# Designing a nanobody against a bacterial DUF1877 family protein

Target, a bacterial DUF1877 family protein or one domain of it: MKILLDLDKMWDALHFVLTGVGSSEPIKNNPLSEAVVGLVPIEDVEEYLAYTEKSRVKDIVLALEHFDIEKAMENFSMEECQKADLYPDIWDYEEEADEIKEELMDCFQNLKDFYKKIVEANGNVLVTIC

Starting nanobody, numbered sequentially along the chain: EVQLVESGGGLVQAGESLRLSCAASGSLATFHTVGWYRQPPGKQREGVAAIDRDGEIYYAESVKGRFAISKANAKNTVYLQMNSLRPEDTAVYYCKVRSFPAKYWGQGTQVTVSS

In silico complex, binder last:
Amino acid sequence: MKILLDLDKMWDALHFVLTGVGSSEPIKNNPLSEAVVGLVPIEDVEEYLAYTEKSRVKDIVLALEHFDIEKAMENFSMEECQKADLYPDIWDYEEEADEIKEELMDCFQNLKDFYKKIVEANGNVLVTIC
Amino acid sequence: EVQLVESGGGLVQAGESLRLSCAASGSLATFHTVGWYRQPPGKQREGVAAIDRDGEIYYAESVKGRFAISKANAKNTVYLQMNSLRPEDTAVYYCKVRSFPAKYWGQGTQVTVSS
């Protein structure tokens, strides 16, 4: 069985919300960072590709369950995203802010649900960014 | 490593037009985003216009209806058509591209709009 999640254009901003830095600077041994960018990068491919073995996935679920997304969204700032130079480079366009916050909330919930399903299936995770 | 070279800046009078070009050393079709930014004298750099990988276009409110961003993938070039220029559009204009995890900036081209 194959379980899929697509974060669309929100993966970099979600990484920033979860960890305080953009996804181009992954945090080693941080399950919140690993939730977005994966644990072990796979080299010699055109696109970004990383995997996370099943033994780590439950740690990621615990980290996501303990993360207070409501508090994070209260502090969400388009200006801080711009200063962090995050993809998709829309942070100077303030009229988008309410839609972006709503999308980030949805992406977080979908990410958490995805990892919970992976634990139930005793699966590994493959992350790609294209 | 991607190199970006801006051109087309200069001195113009209010109400005139300029077209900026940004030539990239890599394939534009593979970039996640391409965009134009500007830094007015004594102010922070701000976004002007962007095209994402899906072709969705964004503009700063201050330039909507006056500026148009485009790209020509066959020429690996991004353009910014700037119409009805105002003195407040005076800035150094920068081209930026992002190809995860990397991001690249050009050196900038000066645009000066006199009243």

All structures and binding changes here are computational predictions, with no laboratory measurement behind them.

## 1. Arginine in place of Thr33

With arginine in place of Thr33 in CDR1, predicted affinity is about the same. Threonine lies against the target's Tyr87 and Pro88 and hydrogen-bonds to Asp89. Arginine keeps both ring contacts, forms a salt bridge with Asp89 and bonds to the Pro88 backbone. However, the backbone hydrogen bonds from nanobody framework residues Gly47 and Ala49 to the target's Asp92 and Tyr93 disappear, so gains and losses may cancel. The starting nanobody remains the template, the best design so far on which each mutation is made.

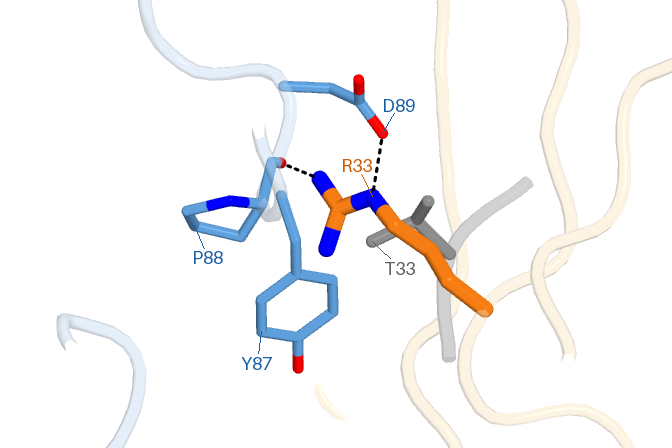
Arginine (orange) in place of Thr33 (gray), with the target's Tyr87, Pro88 and Asp89 in blue. Dashes in these pictures mark polar contacts in a single prediction; the text counts only contacts that most of the models share.

## 2. Serine in place of Ala29

As far as predicted binding goes, serine in place of Ala29 is neutral. Neither side chain makes lasting contact with the target from this CDR1 position, so the added hydroxyl has no evident partner there. The template keeps alanine.

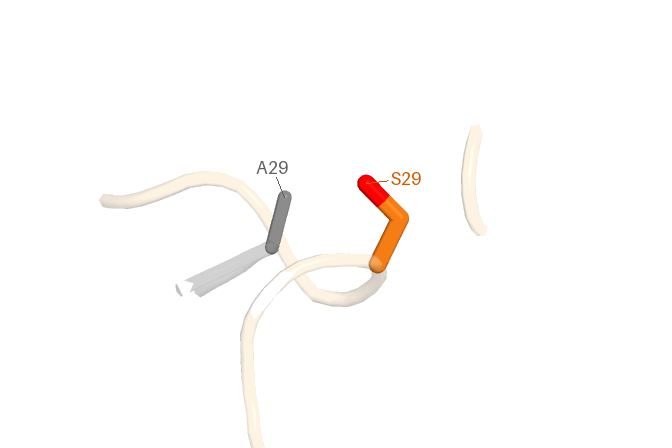
Serine in place of Ala29, with no target residue near enough to draw.

## 3. Serine in place of Tyr58

Serine in place of Tyr58 in CDR2 leaves modelled binding about level with the template. The tyrosine ring rests on the target's Ile90 and Tyr93, whereas serine has no steady partner. The nanobody shifts its pose: its His32 meets the target's Trp11 and Ile129, and its Arg53 pairs with the target's Glu47, while its Thr33 and Gly47 lose hydrogen bonds. The new contacts may compensate for the missing ring. Tyrosine stays.

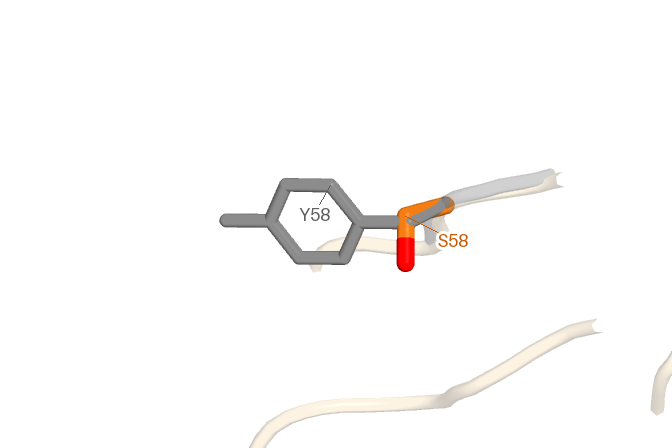
Serine in place of Tyr58, with the old nanobody overlaid on the new pose and no target residue within drawing range.

## 4. Lysine in place of Phe100

Relative to the template, lysine in place of Phe100 is predicted to bind worse. This CDR3 phenylalanine nestles among the target's Trp11, Ser23, Ser24, Tyr48 and Ile129, a largely nonpolar patch. The lysine variant cannot be placed reliably on the target, so its contacts are unknown. A flexible, charged side chain is plausibly a poor substitute for a flat ring here. Phenylalanine is retained.

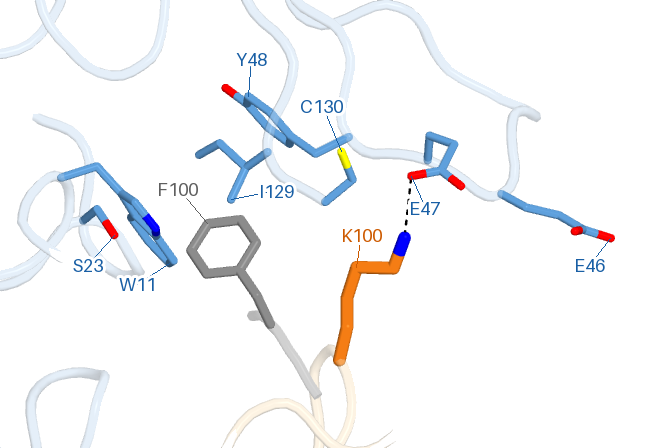
Lysine in place of Phe100, shown with target residues including Trp11, Tyr48 and Ile129.

## 5. Threonine in place of Pro101

Putting threonine in place of Pro101 would be expected to compromise binding. The proline touches only Ser24 on the target, and the variant has no dependable binding geometry. Proline restricts the backbone, so it may matter more for shaping CDR3 around the neighbouring Phe100 than for its own contact. The template is unchanged.

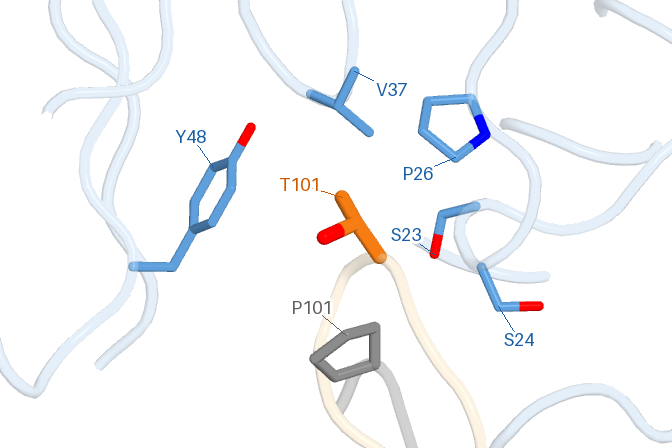
Threonine in place of Pro101, with nearby target residues including Ser23, Ser24 and Tyr48.

## 6. Isoleucine in place of Asp54

The design with isoleucine in place of Asp54 is predicted to bind less strongly. In CDR2, the aspartate forms a salt bridge with the target's Lys9 but also sits near the like-charged Asp8. Isoleucine can neither pair with one nor repel the other, and the resulting complex is too uncertain to interpret. A hydrophobic side chain may simply be ill suited to these charged surroundings. Aspartate stays.

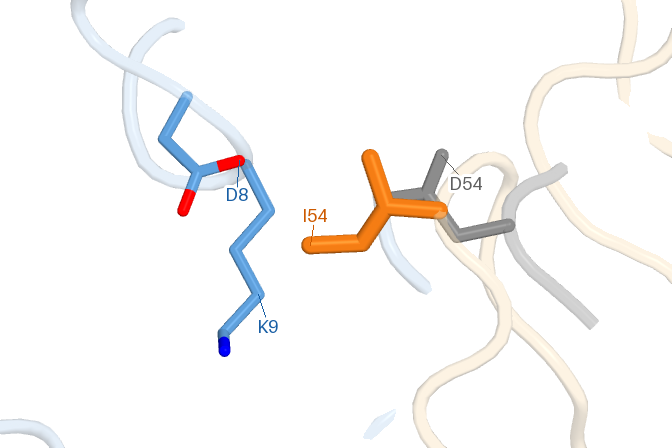
Isoleucine in place of Asp54, beside the target's Asp8 and Lys9.

## 7. Histidine in place of Tyr58

Histidine in place of Tyr58 lowers predicted affinity. Tyrosine's contacts with the target's Ile90 and Tyr93 give way to a complex with no well-defined arrangement. Losing the large ring cannot be the whole explanation, since serine is tolerated in design 3. Perhaps histidine neither reproduces tyrosine's fit nor allows the shift seen with serine. The mutation is dropped.

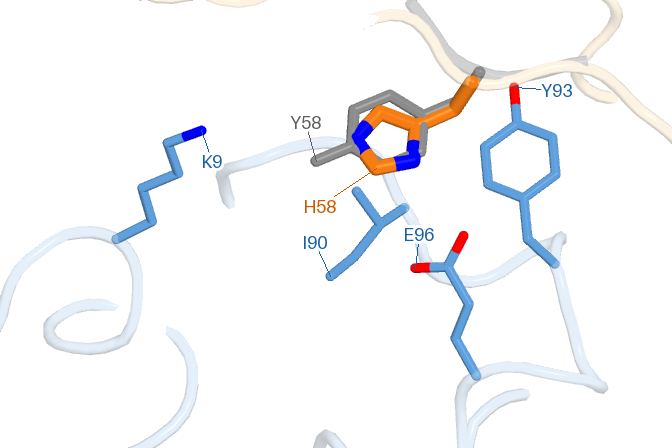
Histidine in place of Tyr58, with the target's Lys9, Ile90, Tyr93 and Glu96.

## 8. Lysines in place of Thr33 and Arg98

For modelled binding, lysines in place of both Thr33 and Arg98 are detrimental. Thr33 normally meets the target's Tyr87, Pro88 and Asp89. Arg98, in CDR3, forms salt bridges with Asp85 and Asp89, bonds to the Asp85 backbone and lies along Leu86 and Tyr87. The variant yields no trustworthy pose. Lysine preserves arginine's charge but lacks its flat, multiply bonding head, which may matter, although neither mutation can be blamed individually. Neither is kept.

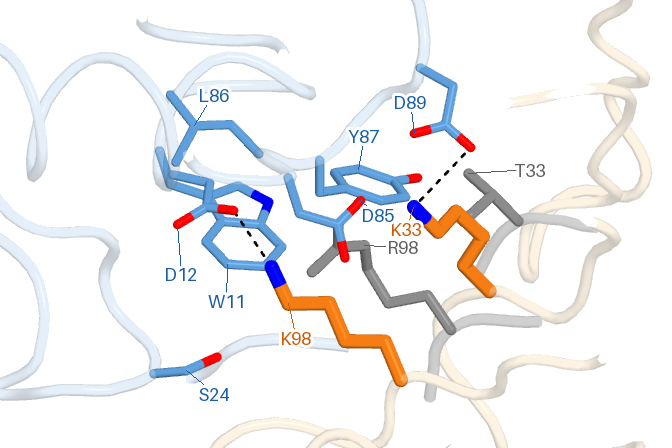
Lysines in place of Thr33 and Arg98, with target residues including Asp85, Leu86, Tyr87 and Asp89.

## 9. Lysine in place of Glu56

Lysine in place of Glu56 gives a large predicted improvement over the template. The CDR2 glutamate pairs with the target's Lys9, while lysine forms salt bridges with Glu96 and Glu99 on a target helix. Reversing the charge thus trades one partner for two and probably suits this acidic surface much better.

Elsewhere, the nanobody's Ala50 gains contact with the target's Tyr93, and its Thr33 exchanges a hydrogen bond to Asp89 for one to the Pro88 backbone. This design becomes the template.

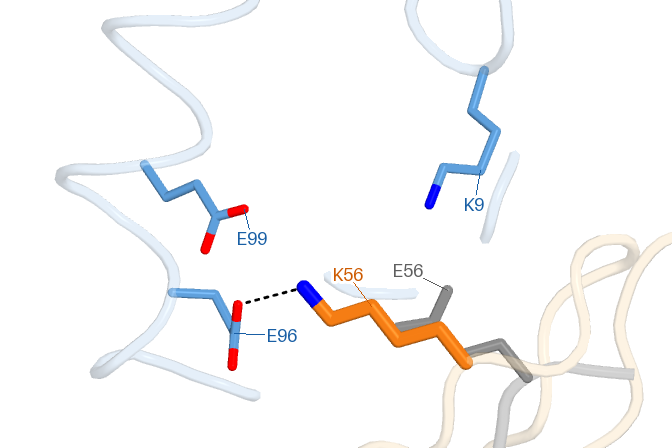
Lysine in place of Glu56, with the target's Lys9, Glu96 and Glu99.

## 10. Methionine in place of His32 and glutamate in place of Arg98

Relative to the new template, methionine in place of His32 together with glutamate in place of Arg98 is expected to bind far worse. In CDR1, methionine keeps histidine's contact with the target's Tyr87 and adds Trp11 and Cys130. Glutamate holds none of arginine's contacts, including the salt bridges to Asp85 and Asp89. A negative charge facing two aspartates is a plausible cause, but the mutations are not tested separately. Both are discarded.

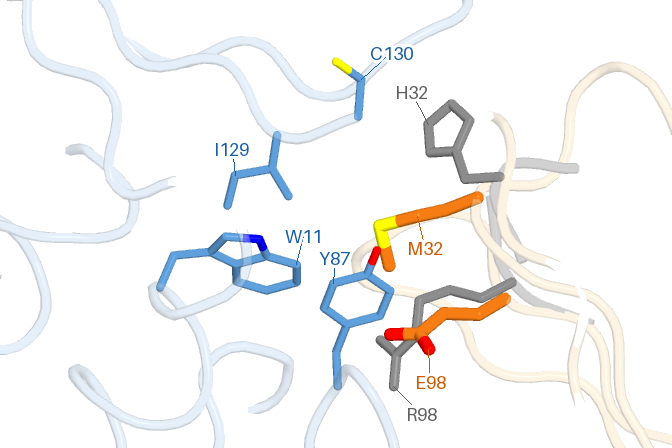
Methionine in place of His32 and glutamate in place of Arg98, with the old nanobody overlaid on the new pose and the target's Trp11, Tyr87, Ile129 and Cys130.

## 11. Glutamine in place of Arg98

With glutamine in place of Arg98, binding would probably be weakened, according to the prediction. Glutamine still touches the target's Tyr87 but loses both aspartate salt bridges and the bond to the Asp85 backbone. New hydrogen bonds from the nanobody's His32 to Tyr87 and its Tyr37 to Asp89 apparently do not compensate. This single mutation shows that Arg98 matters in its own right, likely through both charge and shape. Arginine stays.

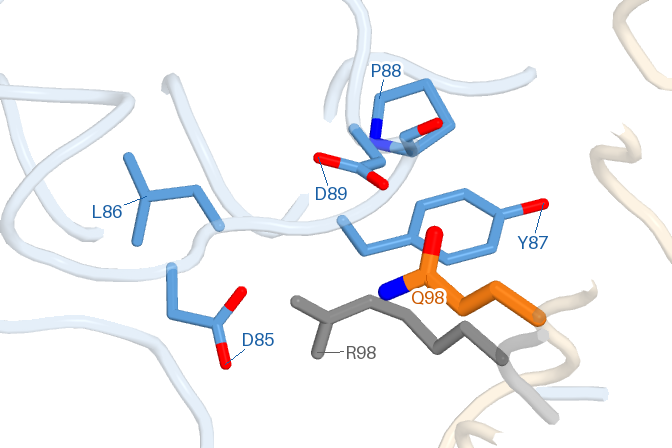
Glutamine in place of Arg98, with the target's Asp85, Leu86, Tyr87, Pro88 and Asp89.

## 12. Tyrosine in place of Lys56

The design with tyrosine in place of Lys56 is predicted to bind much less strongly. Both salt bridges, to the target's Glu96 and Glu99, vanish, and the ring only grazes Glu96. Since glutamate and tyrosine each fare far worse than lysine here, the benefit seems to come from supplying a positive charge, beyond merely removing a negative one. The template keeps lysine.

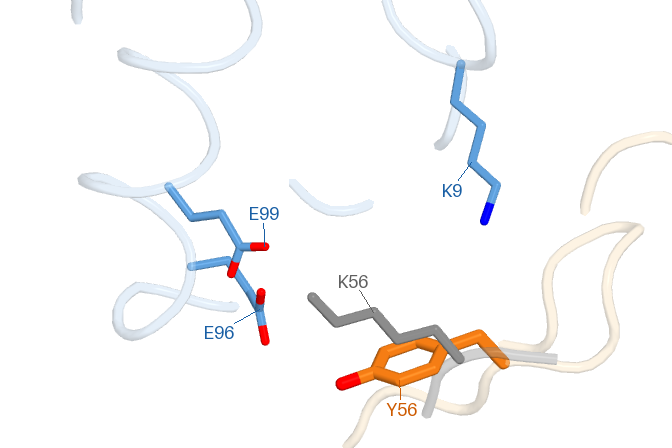
Tyrosine in place of Lys56, with the target's Lys9, Glu96 and Glu99.

## 13. Glutamine in place of Tyr58

With glutamine in place of Tyr58, computed affinity falls sharply. In this template the tyrosine contacts the target's Glu96 as well as Ile90 and Tyr93, while the variant settles into no credible pose. Like histidine, glutamine may be unable either to cover that surface or to permit a compensating shift, though the earlier serine result comes from a different template. Tyrosine is retained.

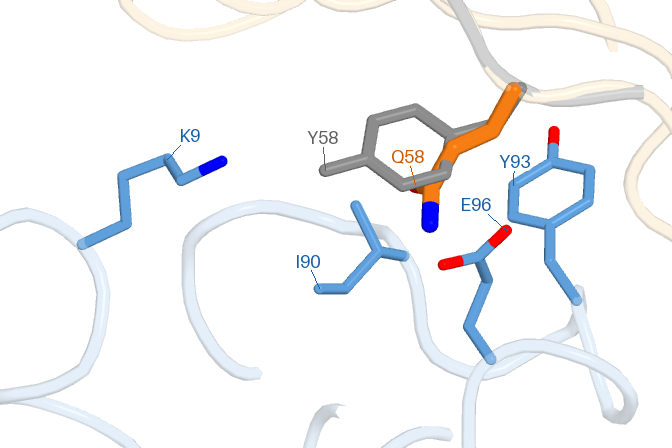
Glutamine in place of Tyr58, overlaid on the earlier design's pose, with the target's Lys9, Ile90, Tyr93 and Glu96.

## 14. Phenylalanine in place of Lys103

In terms of predicted binding, phenylalanine in place of Lys103 is detrimental. This CDR3 lysine both lies against the target's Asp85 and forms a salt bridge with it. Phenylalanine preserves the touch but cannot pair with the charge, which suggests that the salt bridge is the valuable part. Lysine stays.

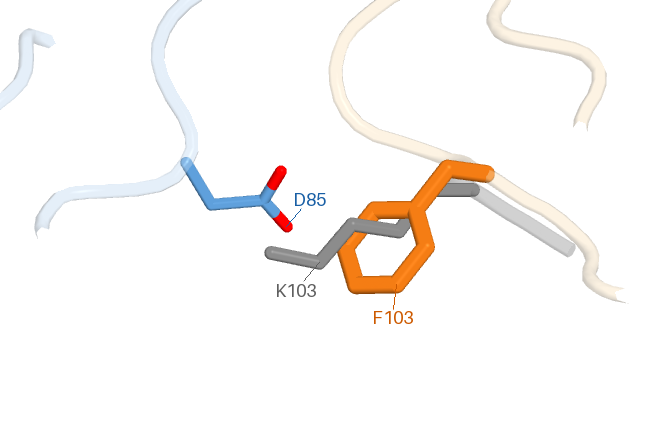
Phenylalanine in place of Lys103, next to the target's Asp85.

## 15. Glycine in place of Thr30 and tyrosine in place of Phe31

Glycine in place of Thr30, combined with tyrosine in place of Phe31, improves on the template's modelled binding. Neither CDR1 position has a persistent target contact before or after. The nanobody's His32 gains a hydrogen bond to the target's Tyr87 and its Lys96 draws against Asp89, while its Thr33 and Phe100 each lose a contact. These changes do not clearly explain the gain. An altered loop shape is possible, and neither mutation can take sole credit. Both enter the template.

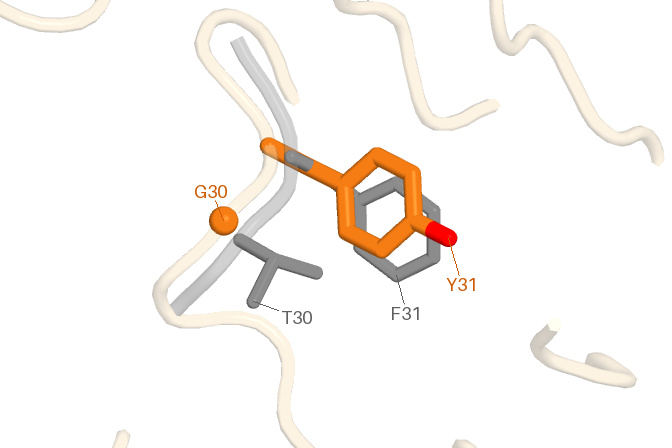
Glycine in place of Thr30 and tyrosine in place of Phe31, with no target residue close enough to show.

## 16. Tryptophan in place of Tyr59

Compared with the template, tryptophan in place of Tyr59 is expected to bind about the same. This CDR2 tyrosine only brushes the target's Tyr93 and Glu95, and tryptophan only brushes Tyr93. The position seems too peripheral for a larger ring to help, and the template keeps tyrosine.

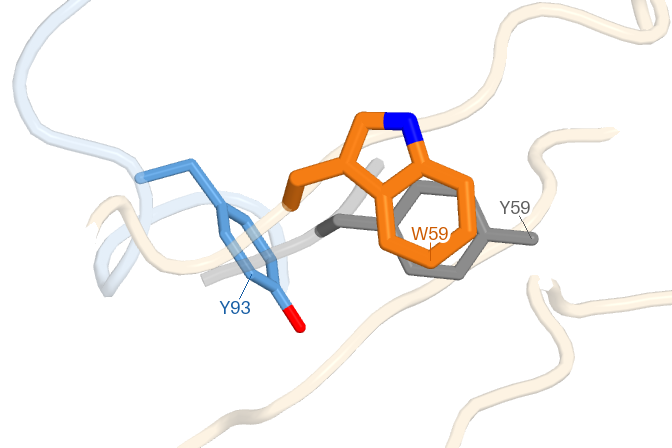
Tryptophan in place of Tyr59, near the target's Tyr93.

## 17. Glycine in place of Ser99

Putting glycine in place of Ser99 would be expected to improve binding. Both residues make only glancing contact with the target's Tyr87. Over in CDR2, Arg53 trades its bond to the target's Cys130 backbone for a salt bridge with Asp8, and Asp54 loses its bridge to Lys9. Direct contacts do not account for the gain, but glycine's backbone freedom may help CDR3 seat the flanking Arg98 and Phe100. The mutation is carried forward.

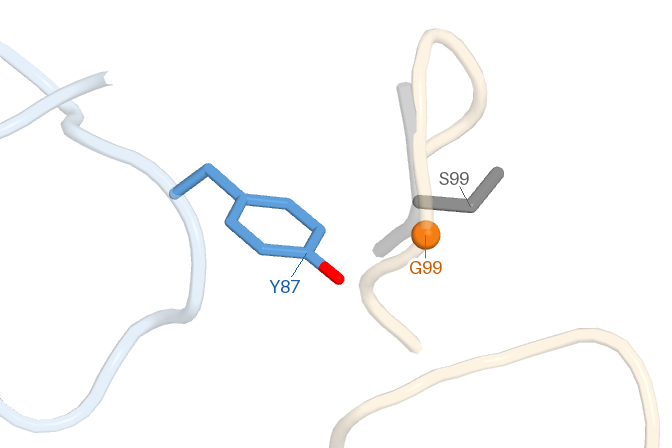
Glycine in place of Ser99, beside the target's Tyr87.

## What the target wants from a binder

Design 17 is the best overall, combining Gly30, Tyr31, Lys56 and Gly99. It has a confidently modelled interface and is predicted to bind far better than the starting nanobody.

Final sequence: EVQLVESGGGLVQAGESLRLSCAASGSLAGYHTVGWYRQPPGKQREGVAAIDRDGKIYYAESVKGRFAISKANAKNTVYLQMNSLRPEDTAVYYCKVRGFPAKYWGQGTQVTVSS

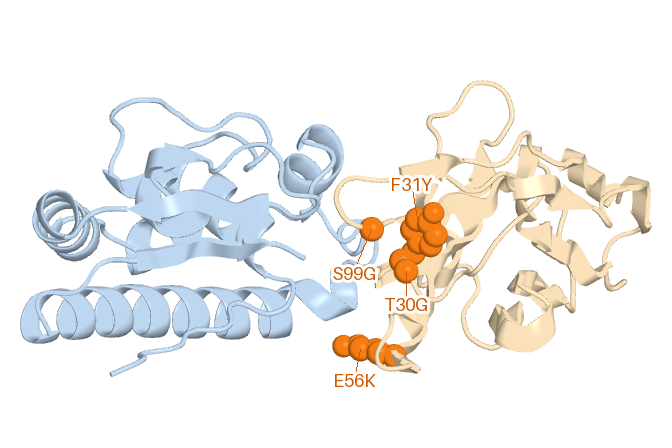
The final complex, with the target in pale blue, the nanobody in pale orange and side chains that differ from the start as orange spheres.

Above all, the predictions favor positive charges facing the target's two acidic patches. The nanobody's Lys56 pairs with the helix residues Glu96 and Glu99, while its Arg98 and Lys103, joined by the untested Lys96, engage the loop bearing Asp85 and Asp89. Arginine is the safest choice at 98, where it also bonds to the target's backbone.

Aromatic side chains are favored at two nanobody positions: Phe100 against the target's Trp11, Tyr87 and Ile129, and Tyr58 against Ile90, Tyr93 and Glu96. The nanobody's framework also contributes backbone bonds from Gly47 and Ala49 to the target's Asp92 and Tyr93, though these positions are untested. Loop shape appears to matter too, with the predictions favoring Gly99, Pro101 and the Gly30–Tyr31 pair.

The modelling argues against neutral or acidic replacements at nanobody positions 56 and 98, phenylalanine at 103, lysine at 100, isoleucine at 54, and histidine or glutamine at 58. The single changes tried at 29, 33 and 59 offer no predicted gain.